# Side-chain substitutions in a minibinder against a DUF2793 domain

The binder covers an exposed strand edge and a neighbouring patch of aromatic and nonpolar side chains, bordered by arginines, on a DUF2793 domain-containing protein from Alphaproteobacteria. It is a 75-residue minibinder with one strand and two helices. All complexes described here are models, and the binding outcomes drawn from them are predictions, not measurements.

Target sequence: MDQFKNRASGLDSPGYNAASLAPDDGNDLAYVTRAVWVGVAGDLSVVLASGDAVTFKNASGWMPLRVKRLNATDTTASDVVGVW

Starting binder sequence: SSIFTIDLNNPDDAADFLSMIEDEKEELEAELKEAEDEDDDDEDSDGGESQISFIKELIKSYDKQIKKYEKLLSS

The binder's strand pairs with target Ala53, Thr55 and Lys57. Its first helix lies against target Pro64 and reaches target Arg34 and Arg66, while its second covers target Tyr16 and Trp62. Each trial modifies the running best, initially the starting design, and is compared with it. Residues not labelled as the target's belong to the binder.

## Trial 1. Positions 24 and 54

Glutamate 24, salt-bridged to target Arg34 and Arg66, changes to glutamine, and phenylalanine 54, resting on target Leu11, Tyr16, Trp62 and Val83, changes to valine. The variant ranks lower and is set aside. Gln24 hydrogen-bonds to the backbone of target Arg66, and Val54 reaches only target Gly15 and Tyr16. Leu58 and Tyr62 also leave target Trp62. Lost charge pairing and reduced nonpolar coverage are both plausible causes.

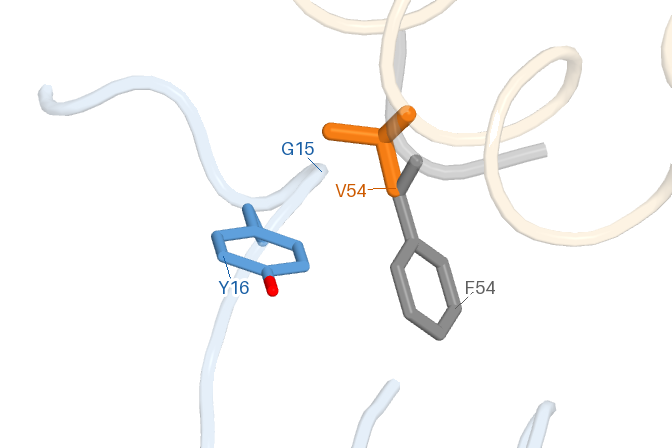
Phenylalanine 54 to valine beside target Gly15 and Tyr16, with the old binder overlaid on the new pose and the old side chain gray, the new one orange and target residues blue. Here and below, any dashes link polar atoms that lie close in one sampled model; the text goes by what most predictions agree on, which may be fewer bonds.

## Trial 2. Positions 2 and 50

The substitutions are serine 2 to glutamine and serine 50 to isoleucine. Ser2 touches target Val54 and hydrogen-bonds to target Thr55, while Ser50 meets target Ser13 and Pro14. Predicted binding is essentially unchanged, so the starting design stays. Gln2 instead pairs its backbone with target Ala53, and Ile50 retains only target Pro14, perhaps an even exchange overall.

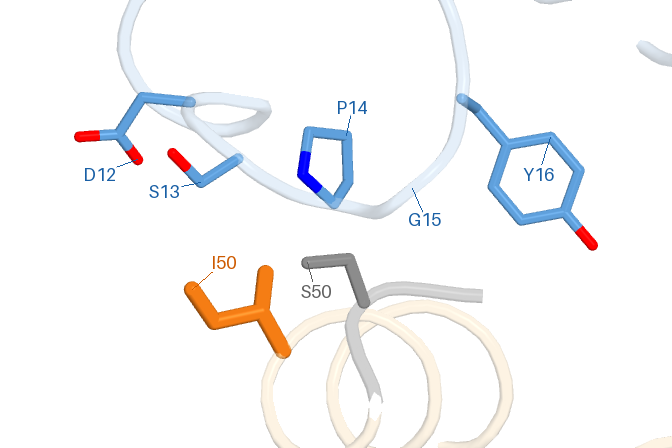
Serine 50 to isoleucine beside target residues Asp12 to Tyr16.

## Trial 3. Positions 21 and 62

Isoleucine 21, which sits on target Pro64, changes to phenylalanine, and tyrosine 62, which spans target Trp62 and Pro64, changes to valine. Predicted binding is much weaker, and the pair is discarded. Phe21 still meets the proline, but Val62 touches only the tryptophan, and Glu24 loses its salt bridge to target Arg66. Crowding at 21, a gap at 62, or both may disturb the fit.

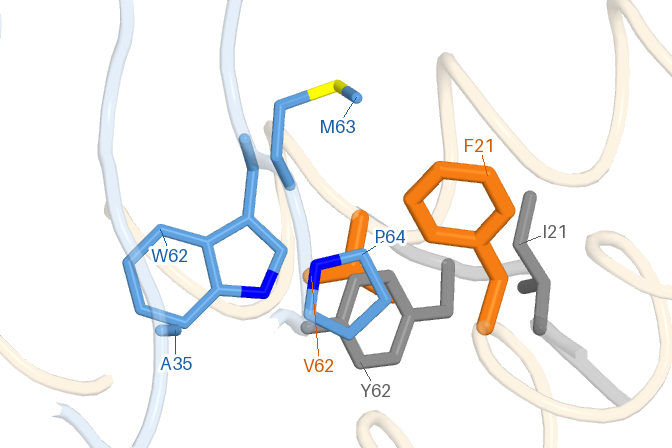
Tyrosine 62 to valine and isoleucine 21 to phenylalanine, with target Ala35, Trp62, Met63 and Pro64.

## Trial 4. Positions 2 and 6

This trial takes serine 2 to asparagine and isoleucine 6 to leucine. The serine contacts target Val54 and Thr55, and the isoleucine lies on target Val54 and Phe56 within the paired strand. The design ranks higher and becomes the running best. Leu6 preserves the isoleucine's contacts, while Asn2 forms backbone hydrogen bonds with target Asp52 and Ala53. Better anchoring of the strand's start is a possible reason, although neither substitution is tested alone.

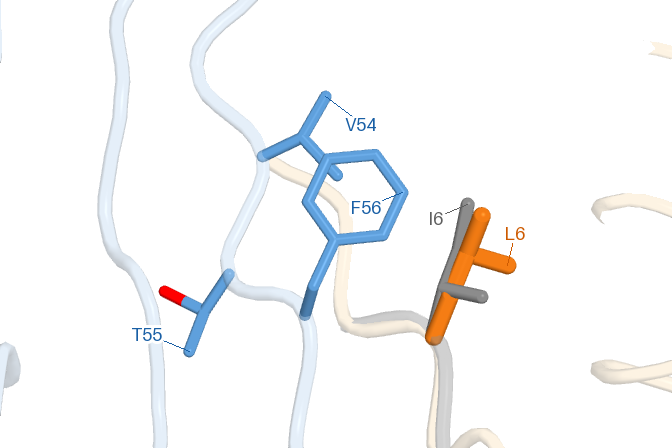
Isoleucine 6 to leucine against target Val54, Thr55 and Phe56.

## Trial 5. Positions 24 and 57

Glutamate 24 to glutamine is combined with glutamate 57 to threonine. Glu24 pairs with target Arg34 and Arg66, whereas Glu57 has no persistent partner on the target. The ranking holds level, and neither is kept. Gln24 stays on target Pro64 and hydrogen-bonds to the backbone of target Arg34, while Thr57 remains unengaged. The charge at 24 thus seems dispensable here, which casts suspicion on Val54 in trial 1.

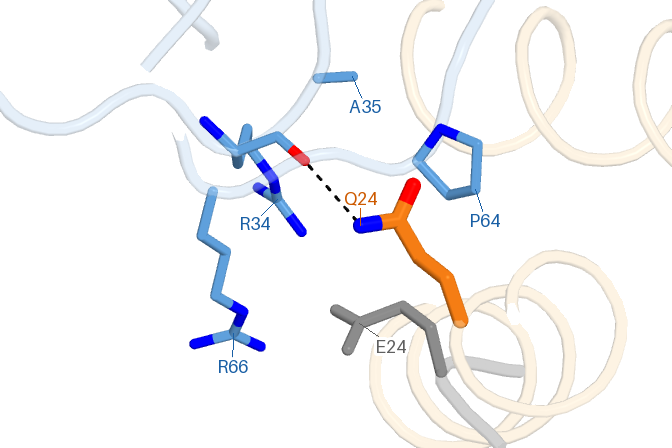
Glutamate 24 to glutamine among target Arg34, Ala35, Pro64 and Arg66.

## Trial 6. Positions 4 and 17

Phenylalanine 4, lying over target Asp52 and Val54, changes to tyrosine, and phenylalanine 17, set against target Phe56, Met63 and Pro64, changes to isoleucine. Together they are predicted to impair binding and are dropped. Tyr4 keeps the earlier contacts, but Ile17 has no lasting hold on the target. The shorter, branched side chain probably cannot reach the nonpolar patch that the ring covers.

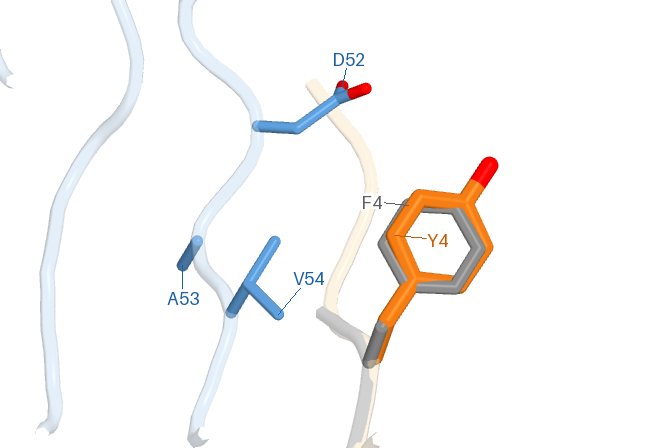
Phenylalanine 4 to tyrosine beside target Asp52, Ala53 and Val54.

## Trial 7. Positions 17 and 54

Here the substitutions are phenylalanine 17 to arginine and phenylalanine 54 to tyrosine. The first ring contacts target Phe56, Met63 and Pro64, and the second target Tyr16, Trp62 and Val83. The variant ranks far lower and is rejected. Arg17 lies along target Pro64 and Leu65, hydrogen-bonding to the proline's backbone, while Tyr54 meets target Leu11, Tyr16 and Arg34. Glu24 loses its salt bridge to target Arg34, and Tyr62 leaves target Trp62. Added polarity at these largely nonpolar sites may displace the helices.

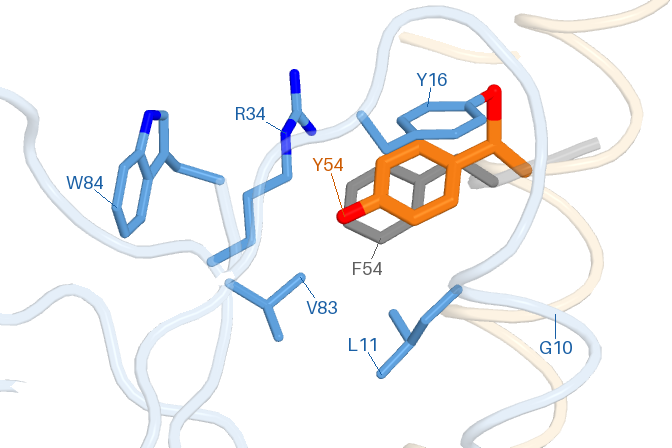
Phenylalanine 54 to tyrosine, with the old binder overlaid on the new pose, near target Leu11, Tyr16, Arg34 and Val83.

## Trial 8. Position 21

The only substitution is isoleucine 21 to valine, at the contact with target Pro64. Predicted binding is stronger, and Val21 joins the running best. Valine still touches the proline, and both Gln65 and Lys68 gain hydrogen bonds to target Ser60, although Leu6, Phe17 and Phe54 lose some packing. Removing one methylene group may let the helices settle differently, a reading consistent with the poor showing of the bulkier Phe21 variant.

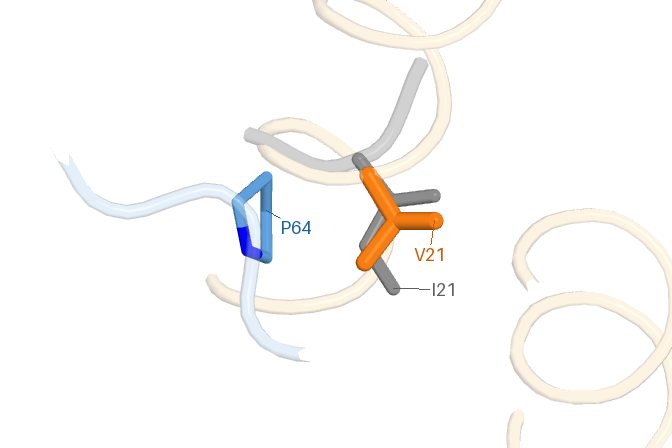
Isoleucine 21 to valine against target Pro64.

## Trial 9. Positions 2 and 68

Asparagine 2 to arginine accompanies lysine 68 to glutamine. Asn2 makes backbone hydrogen bonds with target Asp52 and Ala53, and Lys68 hydrogen-bonds to target Ser60. This design ranks lower and goes no further. Arg2 preserves the backbone bonds, but Gln68 disengages and Gln65 also loses target Ser60. Release of that loop is the likelier cause, though an effect of the arginine cannot be excluded.

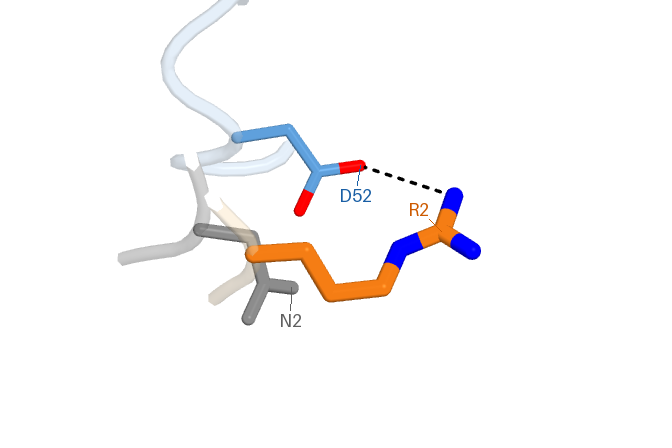
Asparagine 2 to arginine near target Asp52, with the old binder overlaid on the new pose.

## Trial 10. Position 51

Glutamine 51, which only grazes target Gly15, changes to phenylalanine. The substitution is predicted to impair binding severely and is not retained. The ring rests on the glycine, but Glu24 loses its salt bridge to target Arg34, and Gln65 and Lys68 lose target Ser60. In this background, the ring may be accommodated at the expense of contacts elsewhere.

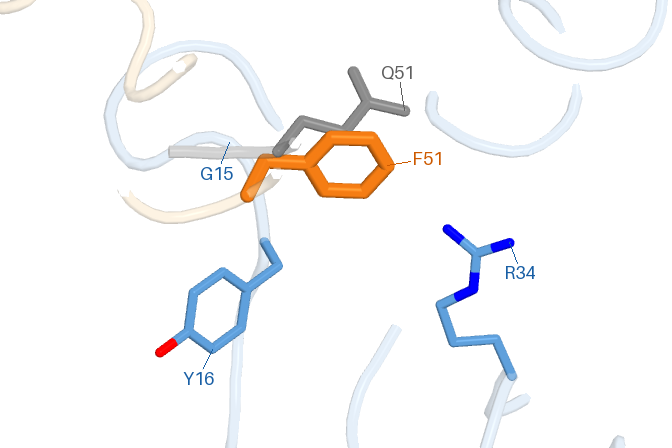
Glutamine 51 to phenylalanine near target Gly15, Tyr16 and Arg34.

## Trial 11. Positions 4 and 61

Phenylalanine 4 to tyrosine is now paired with serine 61 to glycine. Phe4 covers target Asp52 and Val54, and Ser61 leans on target Trp62. The pair is predicted to improve binding, and both enter the running best. Tyr4 reproduces the phenylalanine's contacts, Gly61 scarcely reaches the tryptophan, and Ser50 regains target Pro14. Glycine may give the bulky indole room, but the contacts neither establish this nor apportion the gain. Tyrosine's acceptance here further implicates Ile17 in trial 6.

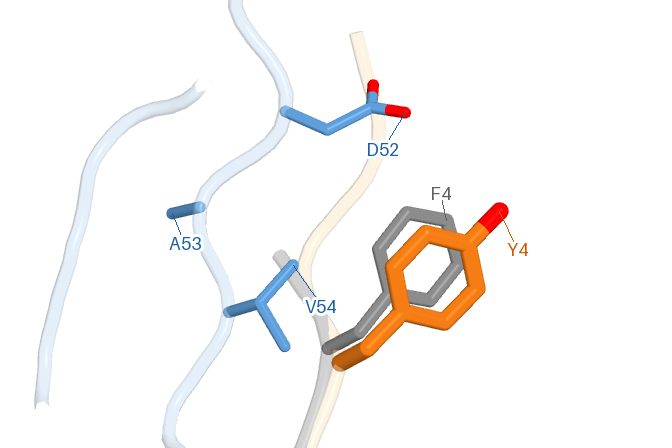
Phenylalanine 4 to tyrosine with target Asp52, Ala53 and Val54.

## Trial 12. Position 51

Glutamine 51 to phenylalanine is repeated in the updated design, where the glutamine still just brushes target Gly15. The variant ranks about the same and is not adopted. Phe51 again lies on the glycine, this time without losses elsewhere. The cost seen in trial 10 therefore appears to depend on the surrounding design, and the ring helps in neither setting.

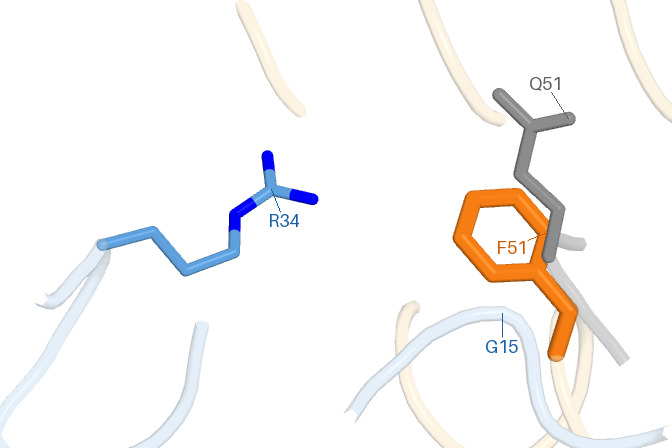
Glutamine 51 to phenylalanine beside target Gly15 and Arg34.

## Trial 13. Positions 55 and 74

The trial combines isoleucine 55 to leucine with serine 74 to alanine, and neither original residue contacts the target consistently. Predicted binding hardly moves, leaving the running best in place. Leu55 skims target Arg34, Leu58 gains target Ala35, and Ala74 remains unengaged. These additions are presumably too marginal to matter.

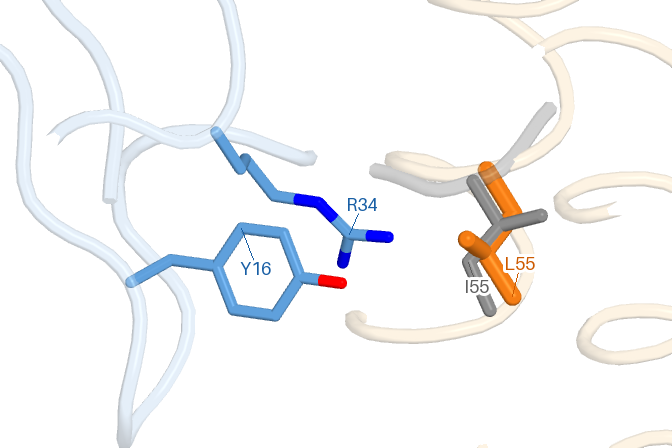
Isoleucine 55 to leucine near target Tyr16 and Arg34.

## Trial 14. Positions 6 and 27

Leucine 6, in the paired strand against target Phe56, reverts to isoleucine, and glutamate 27, at the fringe of target Arg66, changes to arginine. The ranking is similar, and neither is carried forward. Ile6 adds contact with target Val54, while Arg27 brings a like charge near target Arg66. Both sites may be tolerant, or a packing gain may offset repulsion.

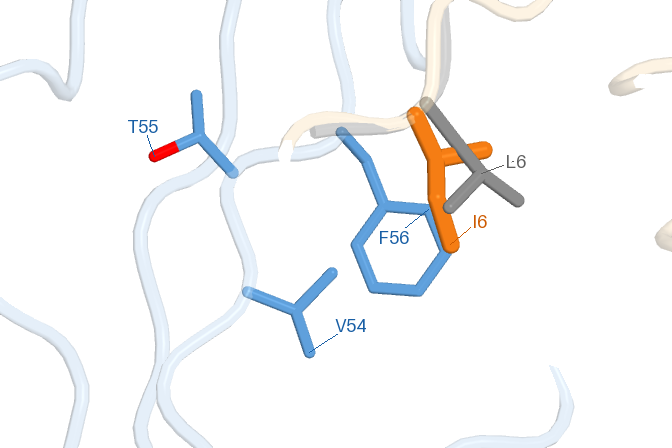
Leucine 6 to isoleucine against target Val54, Thr55 and Phe56.

## Trial 15. Positions 9 and 50

Asparagine 9, touching target Asn58, changes to glutamate, and serine 50, touching target Pro14, changes to aspartate. No clear change in binding is predicted, and the running best stands. Both acids keep the same partners without forming salt bridges, suggesting that these peripheral sites accept charge but gain little from it.

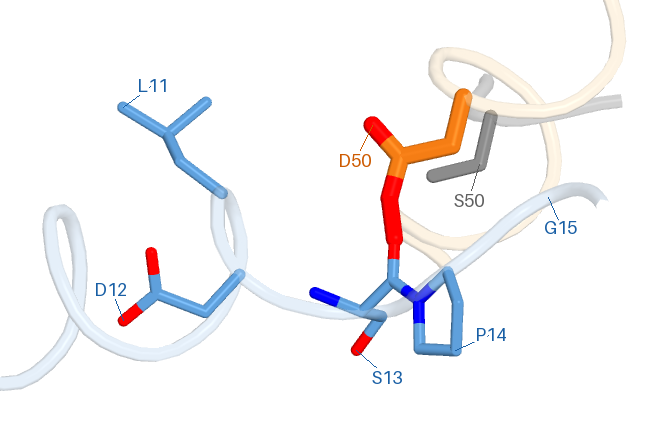
Serine 50 to aspartate beside target residues Leu11 to Gly15.

## Trial 16. Position 55

Isoleucine 55 to leucine is tested alone, at a position without a regular target contact. The design ranks level with the running best and does not replace it. Leu55 again grazes target Arg34, while Phe54 gains that arginine and Leu58 gains target Ala35. As in trial 13, extra contacts do not necessarily strengthen predicted binding.

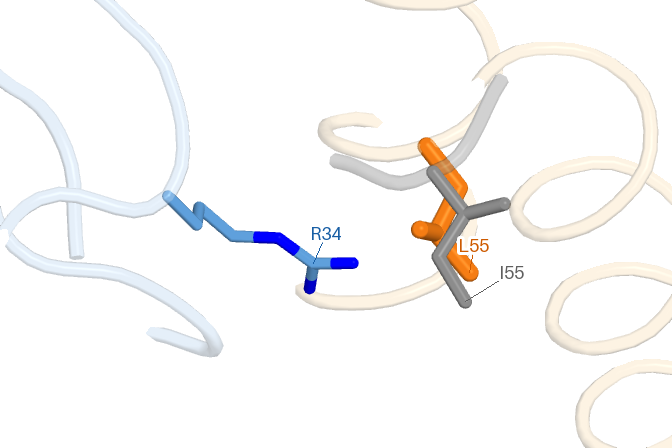
Isoleucine 55 to leucine beside target Arg34.

## What the predictions favor

The best design overall comes from trial 11 and carries Asn2, Tyr4, Leu6, Val21 and Gly61. It ranks far higher than the starting design, and its interface is modelled with confidence.

Final binder sequence: SNIYTLDLNNPDDAADFLSMVEDEKEELEAELKEAEDEDDDDEDSDGGESQISFIKELIKGYDKQIKKYEKLLSS

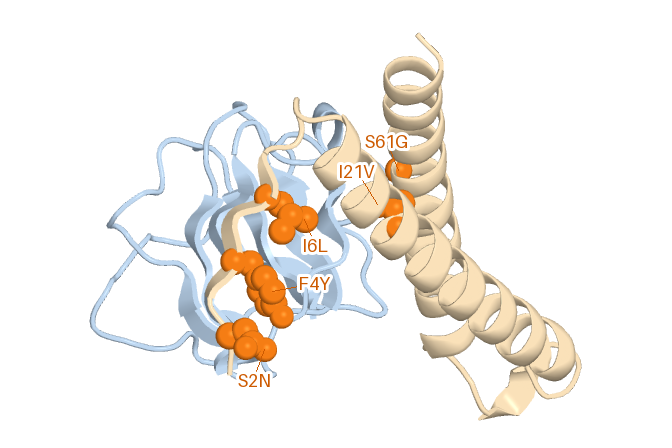
The final complex, with the target pale blue, the binder pale orange and side chains that differ from the start as orange spheres.

The predictions favor a strand that pairs with target Ala53, Thr55 and Lys57, carrying an aromatic ring at 4 and leucine or isoleucine at 6. On the helices, they favor Phe17 over target Met63 and Pro64, Phe54 against target Tyr16 and Val83, and Tyr62 across target Trp62 and Pro64. Among these rings, compact residues fare well: valine at 21, the one isolated gain, and glycine at 61, tested only alongside Tyr4.

Around this core, the preferred design holds target Ser60 through the polar side chains of Gln65 and Lys68. Glu24 and Glu31 complement the target's arginines, although glutamine can serve at 24, and positions 9, 50 and 55 appear permissive. The models argue against shrinking the rings at 17, 54 and 62, making 17 or 54 more polar, enlarging 21 or giving up Lys68, though each of these warnings rests on paired substitutions. Phenylalanine at 51 is also best avoided, being neutral in one background and strongly unfavorable in another.